# Fitting a minibinder to a streptococcal DUF5082 protein

How does a small protein cover a greasy surface that is ringed with charge? The site on this target, a DUF5082 domain-containing protein from Streptococcus, mixes leucines, valine and aromatic rings with lysines, nearly all on helices. A binder must bury the nonpolar groups while leaving the charged ones access to water or a partner.

The target, possibly one domain of the full protein: MGEKAKLQAERTAALSKLQRVGDKIDALTTAKNKLESYNTEISYKLIDNDSIADTYHLDGTKYEKMTTDEQKLLTDLTGLFNSKRDPVITALESKISSLGIERDELEDLITSLDFSISYAKN

The starting binder, a 64-residue minibinder: MEEMIDFAEALAEIMEELSPEQREAFREDFEEAFETIASALAIIGGPSEEDKERMRDIKRRVMQ

Predicted complex (target, then binder):
Amino acid sequence: MGEKAKLQAERTAALSKLQRVGDKIDALTTAKNKLESYNTEISYKLIDNDSIADTYHLDGTKYEKMTTDEQKLLTDLTGLFNSKRDPVITALESKISSLGIERDELEDLITSLDFSISYAKN
Amino acid sequence: MEEMIDFAEALAEIMEELSPEQREAFREDFEEAFETIASALAIIGGPSEEDKERMRDIKRRVMQ
């Protein structure tokens, strides 16, 4: 195998890896954007009509207690959702950044290989 | 990695605290959020067999 053919094979492998790194950046960026976009105030689906307002729960709770307790619960659960989502966003940003460095290194490698190929003897 | 499993666990815990009507109202959003995080976990770096088992259990709890 000639020196030029070896360099071309290395360039092909680097391009393939560059594509895979780019695909990962795109997928993780999409995931991050989706997580940021969730309007995650947990609003209970309170049915605002008289028939449900008069409903008696099997556990004996009153409608007033259900509404008050439900509002507090939803506030607490929204807090839980946000507090667990925020570290995920940070982790995604960190991984996207490190993949960006890897992408830049692969681009530099491909540029160097192109230069070497232009001088290579068969 | 642990952050993503913790978030998935939180989704399941929230669904378990909601009434049936509230679960239906948030089902699609939570299912999408779970799948989003599961996909990201797979991309970032192979979860252990233990982590995969945890995610499968969490998925059942979110999807109920």

All structures and outcomes here are model predictions, and experiments might show something different. Each design mutates the incumbent, the best binder so far, and is compared with it.

## Design 1

Does Phe7Leu weaken or strengthen binding? It is predicted to weaken it, so the starting binder remains the incumbent.

From the binder's first helix, Phe7 lies against target Leu35, Phe81, Lys84, Arg85 and Val88. Leucine reaches the same residues, but probably fills the space less well than a broad, flat ring. Nearby, binder Ile14 and Ile37 lose touch with target Leu80 and Val88, respectively.

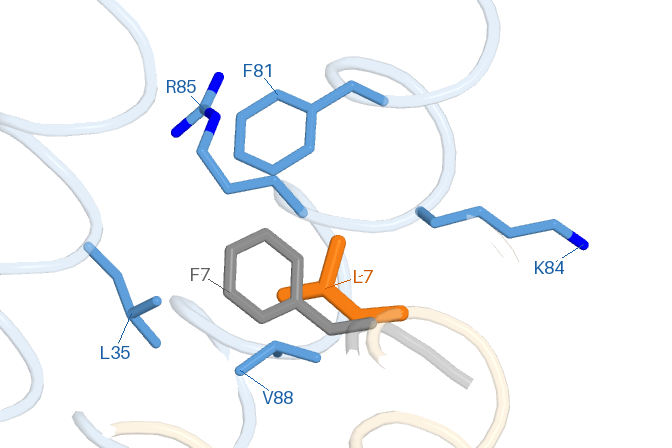
Phe7Leu beside target Leu35, Phe81, Lys84, Arg85 and Val88, with the old side chain gray, the new one orange and target residues blue. Only one of the repeated predictions is pictured each time, with dashes for its possible hydrogen bonds; the text goes by what most predictions agree on, which may be fewer bonds.

## Design 2

If Ala25Arg were adopted, would it be worth keeping? Yes, predicted binding improves, and this design becomes the incumbent.

Ala25, on the binder's second helix, only grazes target Lys45. Arginine also brushes target Asp48 and Asp50, but forms no salt bridge. A longer side chain may help cover this edge of the site, though such faint contacts leave the gain largely unexplained.

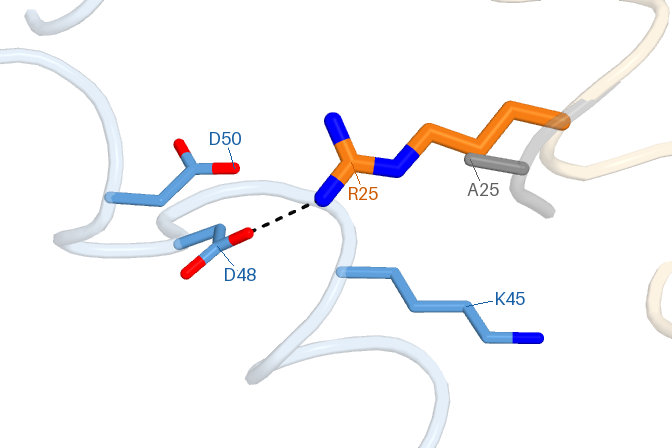
Ala25Arg with target Lys45, Asp48 and Asp50.

## Design 3

Is Glu32Ser + Ala33Glu positive, negative or null for affinity? Most likely negative, by the prediction, and the pair is dropped.

Both positions lie on the second helix, against target Tyr38. Serine keeps that contact but gives up Glu32's salt bridge to target Lys34. Glu33 extends to target Ile42, placing a charge against nonpolar surface, while binder Phe7 loses target Leu35. Either the broken ion pair or the poorly hydrated carboxylate could be costly.

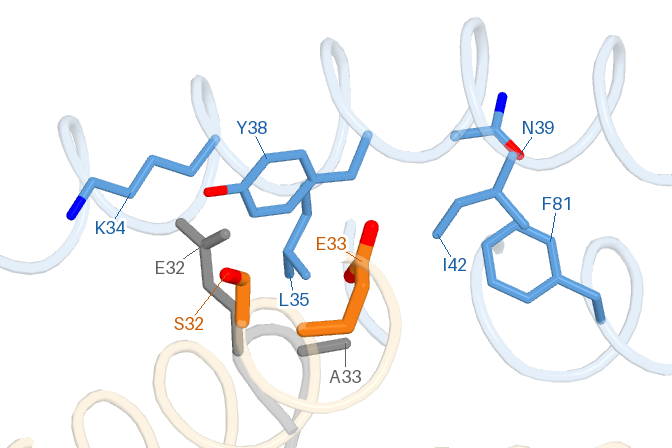
Glu32Ser + Ala33Glu with target Lys34, Leu35, Tyr38, Asn39, Ile42 and Phe81.

## Design 4

Does Ile43Val do anything to binding? Not really: the computed effect is neutral, and Ile43 stays.

Late in the second helix, Ile43 rests on target Lys24 and Leu28. Valine, one carbon smaller, keeps both and adds Ala27. Binder Ile37 again parts from target Val88, this time without evident cost, so that contact seems dispensable.

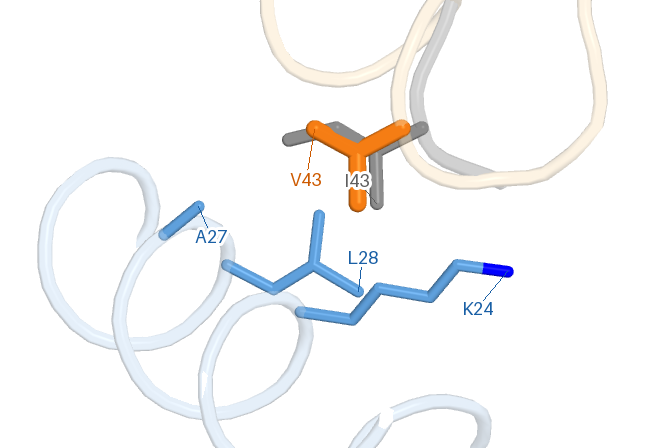
Ile43Val with target Lys24, Ala27 and Leu28.

## Design 5

Is Ile14Val worth making? Probably not: binding is predicted to fall sharply, and the mutation is discarded.

Ile14, on the first helix, spans target Leu77, Leu80 and Phe81, whereas valine reaches only Leu77. Removing that carbon likely leaves a gap in a tightly packed hydrophobic patch. The substitution tolerated at position 43 has a very different price here.

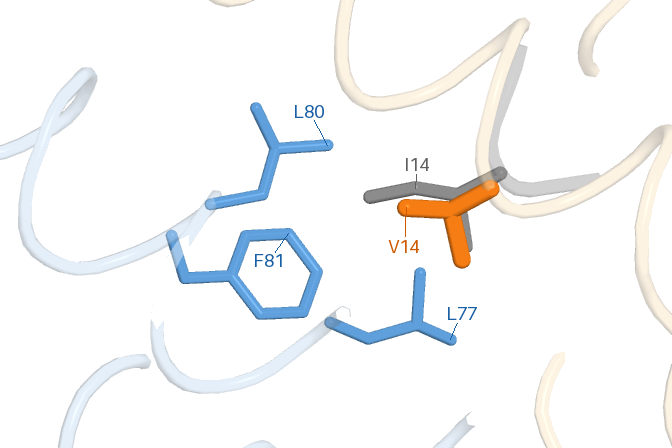
Ile14Val with target Leu77, Leu80 and Phe81.

## Design 6

True or false: Phe26Asn + Ile43Ala makes a weaker binder. False; predicted binding barely shifts, and the incumbent stands.

On the second helix, Phe26 lies against target Lys45 and Leu46, while asparagine merely skims these and Ile42. Ala43 likewise retains only faint contact with target Lys24, Ala27 and Leu28. Losing both large hydrophobic groups so cheaply suggests that neither is an anchor.

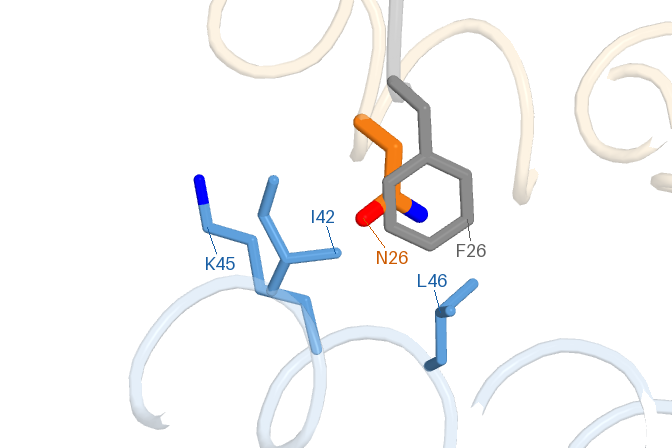
Phe26Asn with target Ile42, Lys45 and Leu46.

## Design 7

Does Phe7Met strengthen or weaken binding? It weakens predicted binding greatly, so Phe7 is retained.

Methionine meets the same target residues as the ring: Leu35, Phe81, Lys84, Arg85 and Val88. Elsewhere, binder Asp29 loses target Ile42, and binder Ile37 loses target Val88. With leucine also falling short, the likely lesson is that this pocket needs the shape and rigidity of a ring as well as hydrophobicity.

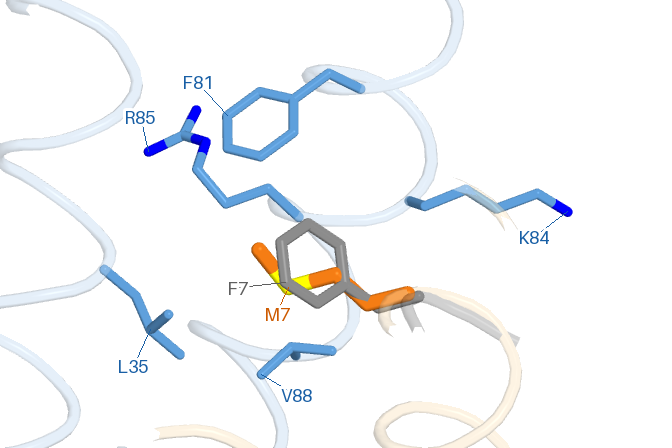
Phe7Met with target Leu35, Phe81, Lys84, Arg85 and Val88.

## Design 8

Would Arg25Ile be worth adopting? Not especially; modelled binding hardly changes, and Arg25 is carried forward.

Isoleucine gives up arginine's light touch on target Asp48 and Asp50 and only grazes Lys45. Since an uncharged residue does about as well, arginine's advantage over alanine may owe more to bulk than to charge.

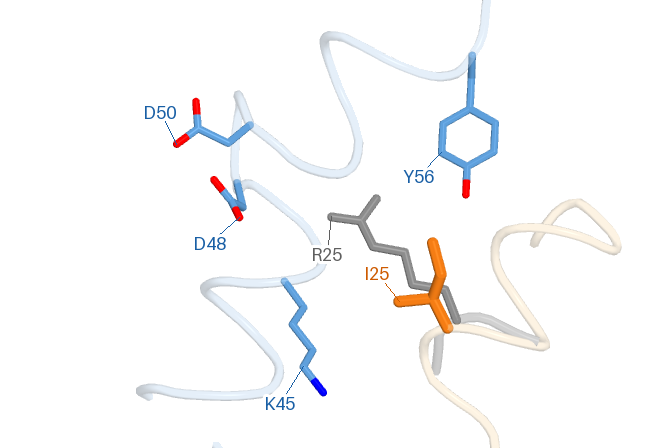
Arg25Ile with target Lys45, Asp48, Asp50 and Tyr56.

## Design 9

How does Asp29Asn rate for affinity: positive, negative or null? The prediction is null, most likely, so Asp29 stays.

From the second helix, Asp29 touches target Ile42 and forms a salt bridge with target Lys45. The similarly shaped amide keeps the packing but loses the bridge. An ion pair near solvent often earns little more than it costs to dehydrate, which may be the case here.

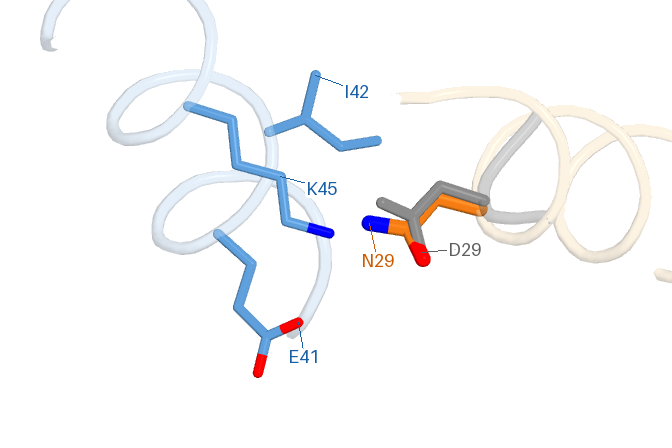
Asp29Asn with target Glu41, Ile42 and Lys45.

## Design 10

Does Glu17Arg + Ala33Ile affect binding at all? Yes, it is predicted to strengthen it, and both mutations enter the new incumbent.

Position 17, on the first helix, touches target Leu77 before and after its charge reversal. Ile33 keeps alanine's contact with target Tyr38 and reaches on to Phe81. Binder Asp29 also settles against target Tyr38, while binder Ile37 leaves target Val88. Nonpolar filling between the aromatic rings is a plausible explanation, but neither mutation is tested alone, so the credit belongs to the pair.

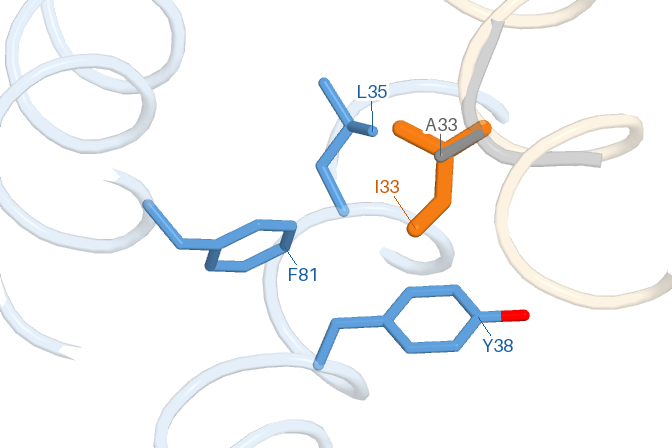
Ala33Ile with target Leu35, Tyr38 and Phe81.

## Design 11

Consider Met4Arg + Glu32Asp: is it worth it? Probably not, as a large fall in binding is expected. Neither mutation is kept.

Met4, early in the first helix, covers target Val88 and Leu92; arginine loses Leu92 and brings a charge to a nonpolar patch. Asp32 preserves the salt bridge to target Lys34, packs against that lysine and adds a hydrogen bond to target Tyr38. Binder Glu13 also meets target Leu80. The contacts make Arg4 the more natural suspect, though the shorter acid could be at fault too.

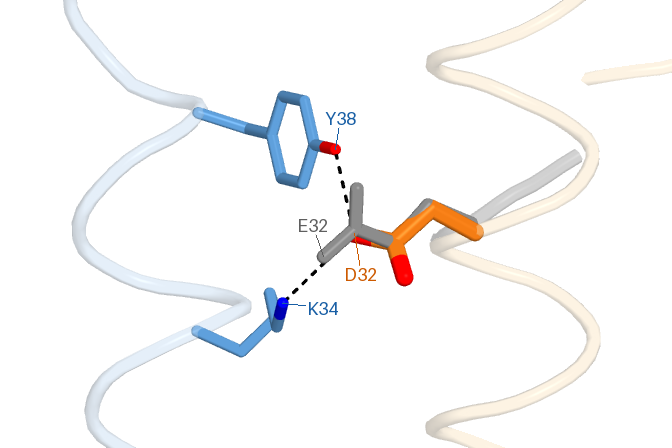
Glu32Asp with target Lys34 and Tyr38.

## Design 12

True or false: Leu11Trp + Arg25Ser weakens the binder. True; predicted binding is much weaker, and the incumbent is unchanged.

Leu11, on the first helix, touches target Phe81, and tryptophan extends to Ile42 as well. Arg25 rests on target Asn49 in this incumbent, a loop residue that serine scarcely reaches. Binder Leu18 and Phe30 lose target Leu77 and Ile42, respectively, and binder Glu32 trades its bridge with target Lys34 for packing on Tyr38. The bulky indole may crowd the interface, but its effect cannot be separated from shortening position 25.

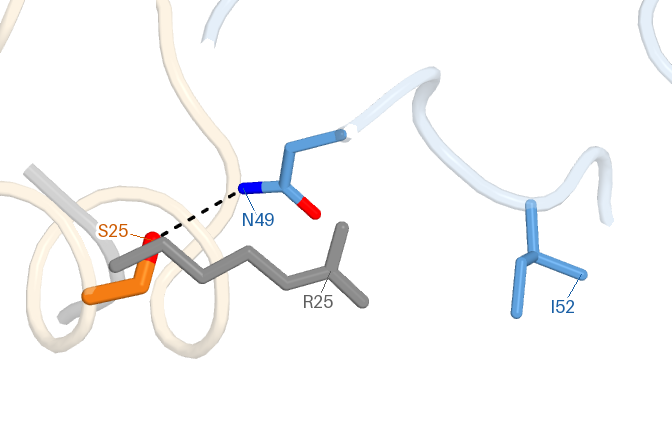
Arg25Ser with target Asn49 and Ile52.

## Design 13

Does Glu3His weaken or strengthen binding? Neither; the prediction holds steady, and Glu3 remains.

Near the start of the first helix, Glu3 leans on target Pro87 and Val88. Histidine keeps only Pro87. The acid has no salt bridge with the target to lose, and this position appears peripheral.

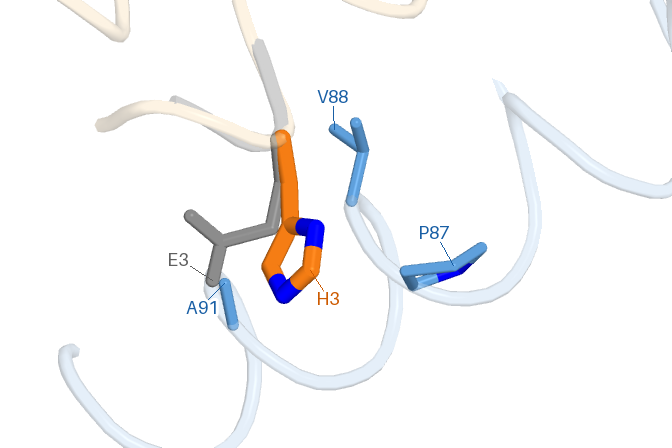
Glu3His with target Pro87, Val88 and Ala91.

## Design 14

If Met4Tyr + Ile44Val were adopted, would binding benefit? Not especially; computed binding is about the same, so the pair is set aside.

Tyrosine preserves methionine's contacts with target Val88 and Leu92 and adds Ala91. On the second helix, Val44 meets target Leu28 and Lys95 just as isoleucine does. Binder Glu13 also picks up target Leu80. Both substitutions maintain nonpolar coverage, which may explain the tolerance, although opposing effects could cancel.

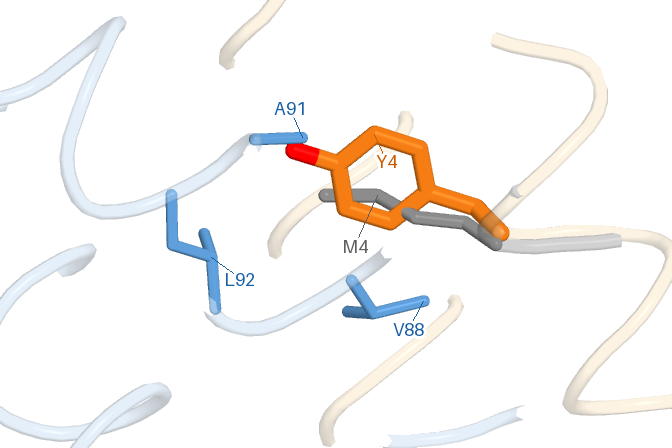
Met4Tyr with target Val88, Ala91 and Leu92.

## Design 15

Is Phe26Asn alone positive, negative or null for affinity? Most likely null in the model, and Phe26 is kept.

In this incumbent the ring covers target Ile42, Lys45 and Leu46. Asparagine holds only Leu46, and binder Phe30 also loses target Ile42. The result agrees with Design 6: a ring can look well packed and still seem to contribute little.

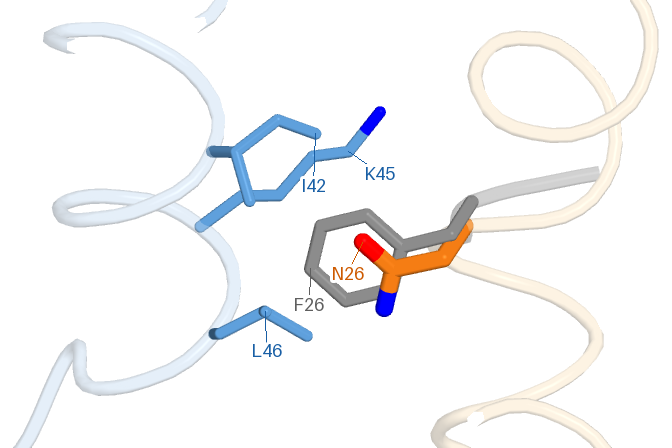
Phe26Asn with target Ile42, Lys45 and Leu46.

## Design 16

Does Gln22Glu change binding at all? Not really; it is predicted to be neutral, and the incumbent stays.

Early in the second helix, glutamine and glutamate alike only brush target Leu74, so the new charge probably remains in water. Binder Glu13 gains contact with target Leu80, with no apparent benefit.

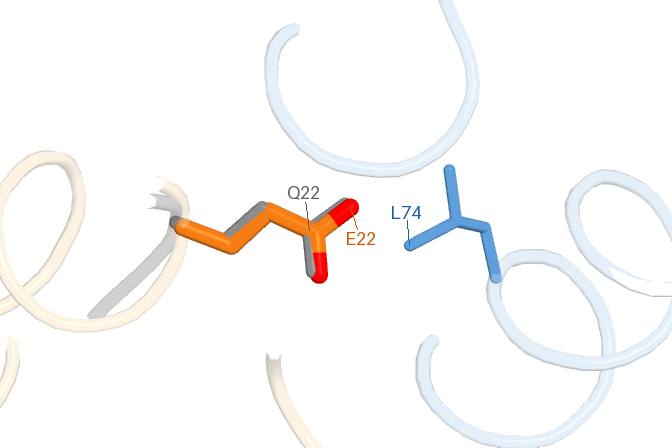
Gln22Glu with target Leu74.

## What this target wants

The best design overall is Design 10, which carries Glu17Arg + Ala25Arg + Ala33Ile. It is predicted to bind better than the starting binder, with a confidently modelled interface.

Its sequence: MEEMIDFAEALAEIMERLSPEQRERFREDFEEIFETIASALAIIGGPSEEDKERMRDIKRRVMQ

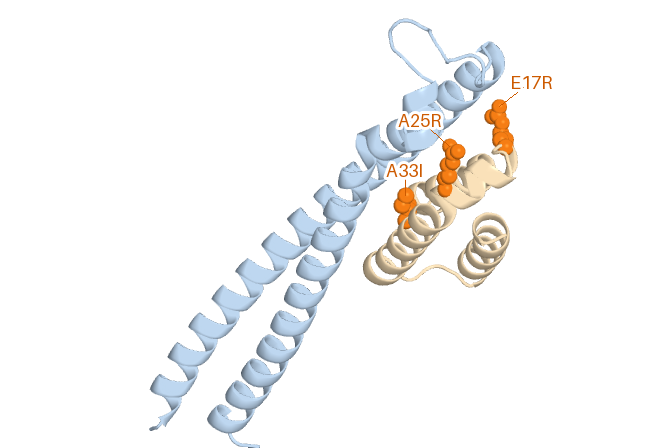
The final complex, with the target pale blue, the binder pale orange and side chains that differ from the start shown as orange spheres.

The predictions favor close nonpolar packing around target Phe81. The clearest anchors are binder Phe7, whose ring lies between target Leu35, Phe81 and Val88, and binder Ile14, which needs its full length to span target Leu77, Leu80 and Phe81. Binder Ile33, against target Tyr38 and Phe81, is favored together with Arg17, and position 25 does well with a sizeable side chain, either arginine or isoleucine.

Binder positions 3, 22, 26, 29 and 43 accept the substitutions tried with little predicted change, as do 4 and 44 when changed together to tyrosine and valine.

The predictions argue against replacing the ring at position 7 with leucine or methionine, or shortening Ile14. Evidence from paired mutations, which is less certain, also suggests keeping Glu32 opposite target Lys34 and avoiding charge at binder positions 4 and 33, tryptophan at 11 and a small residue at 25.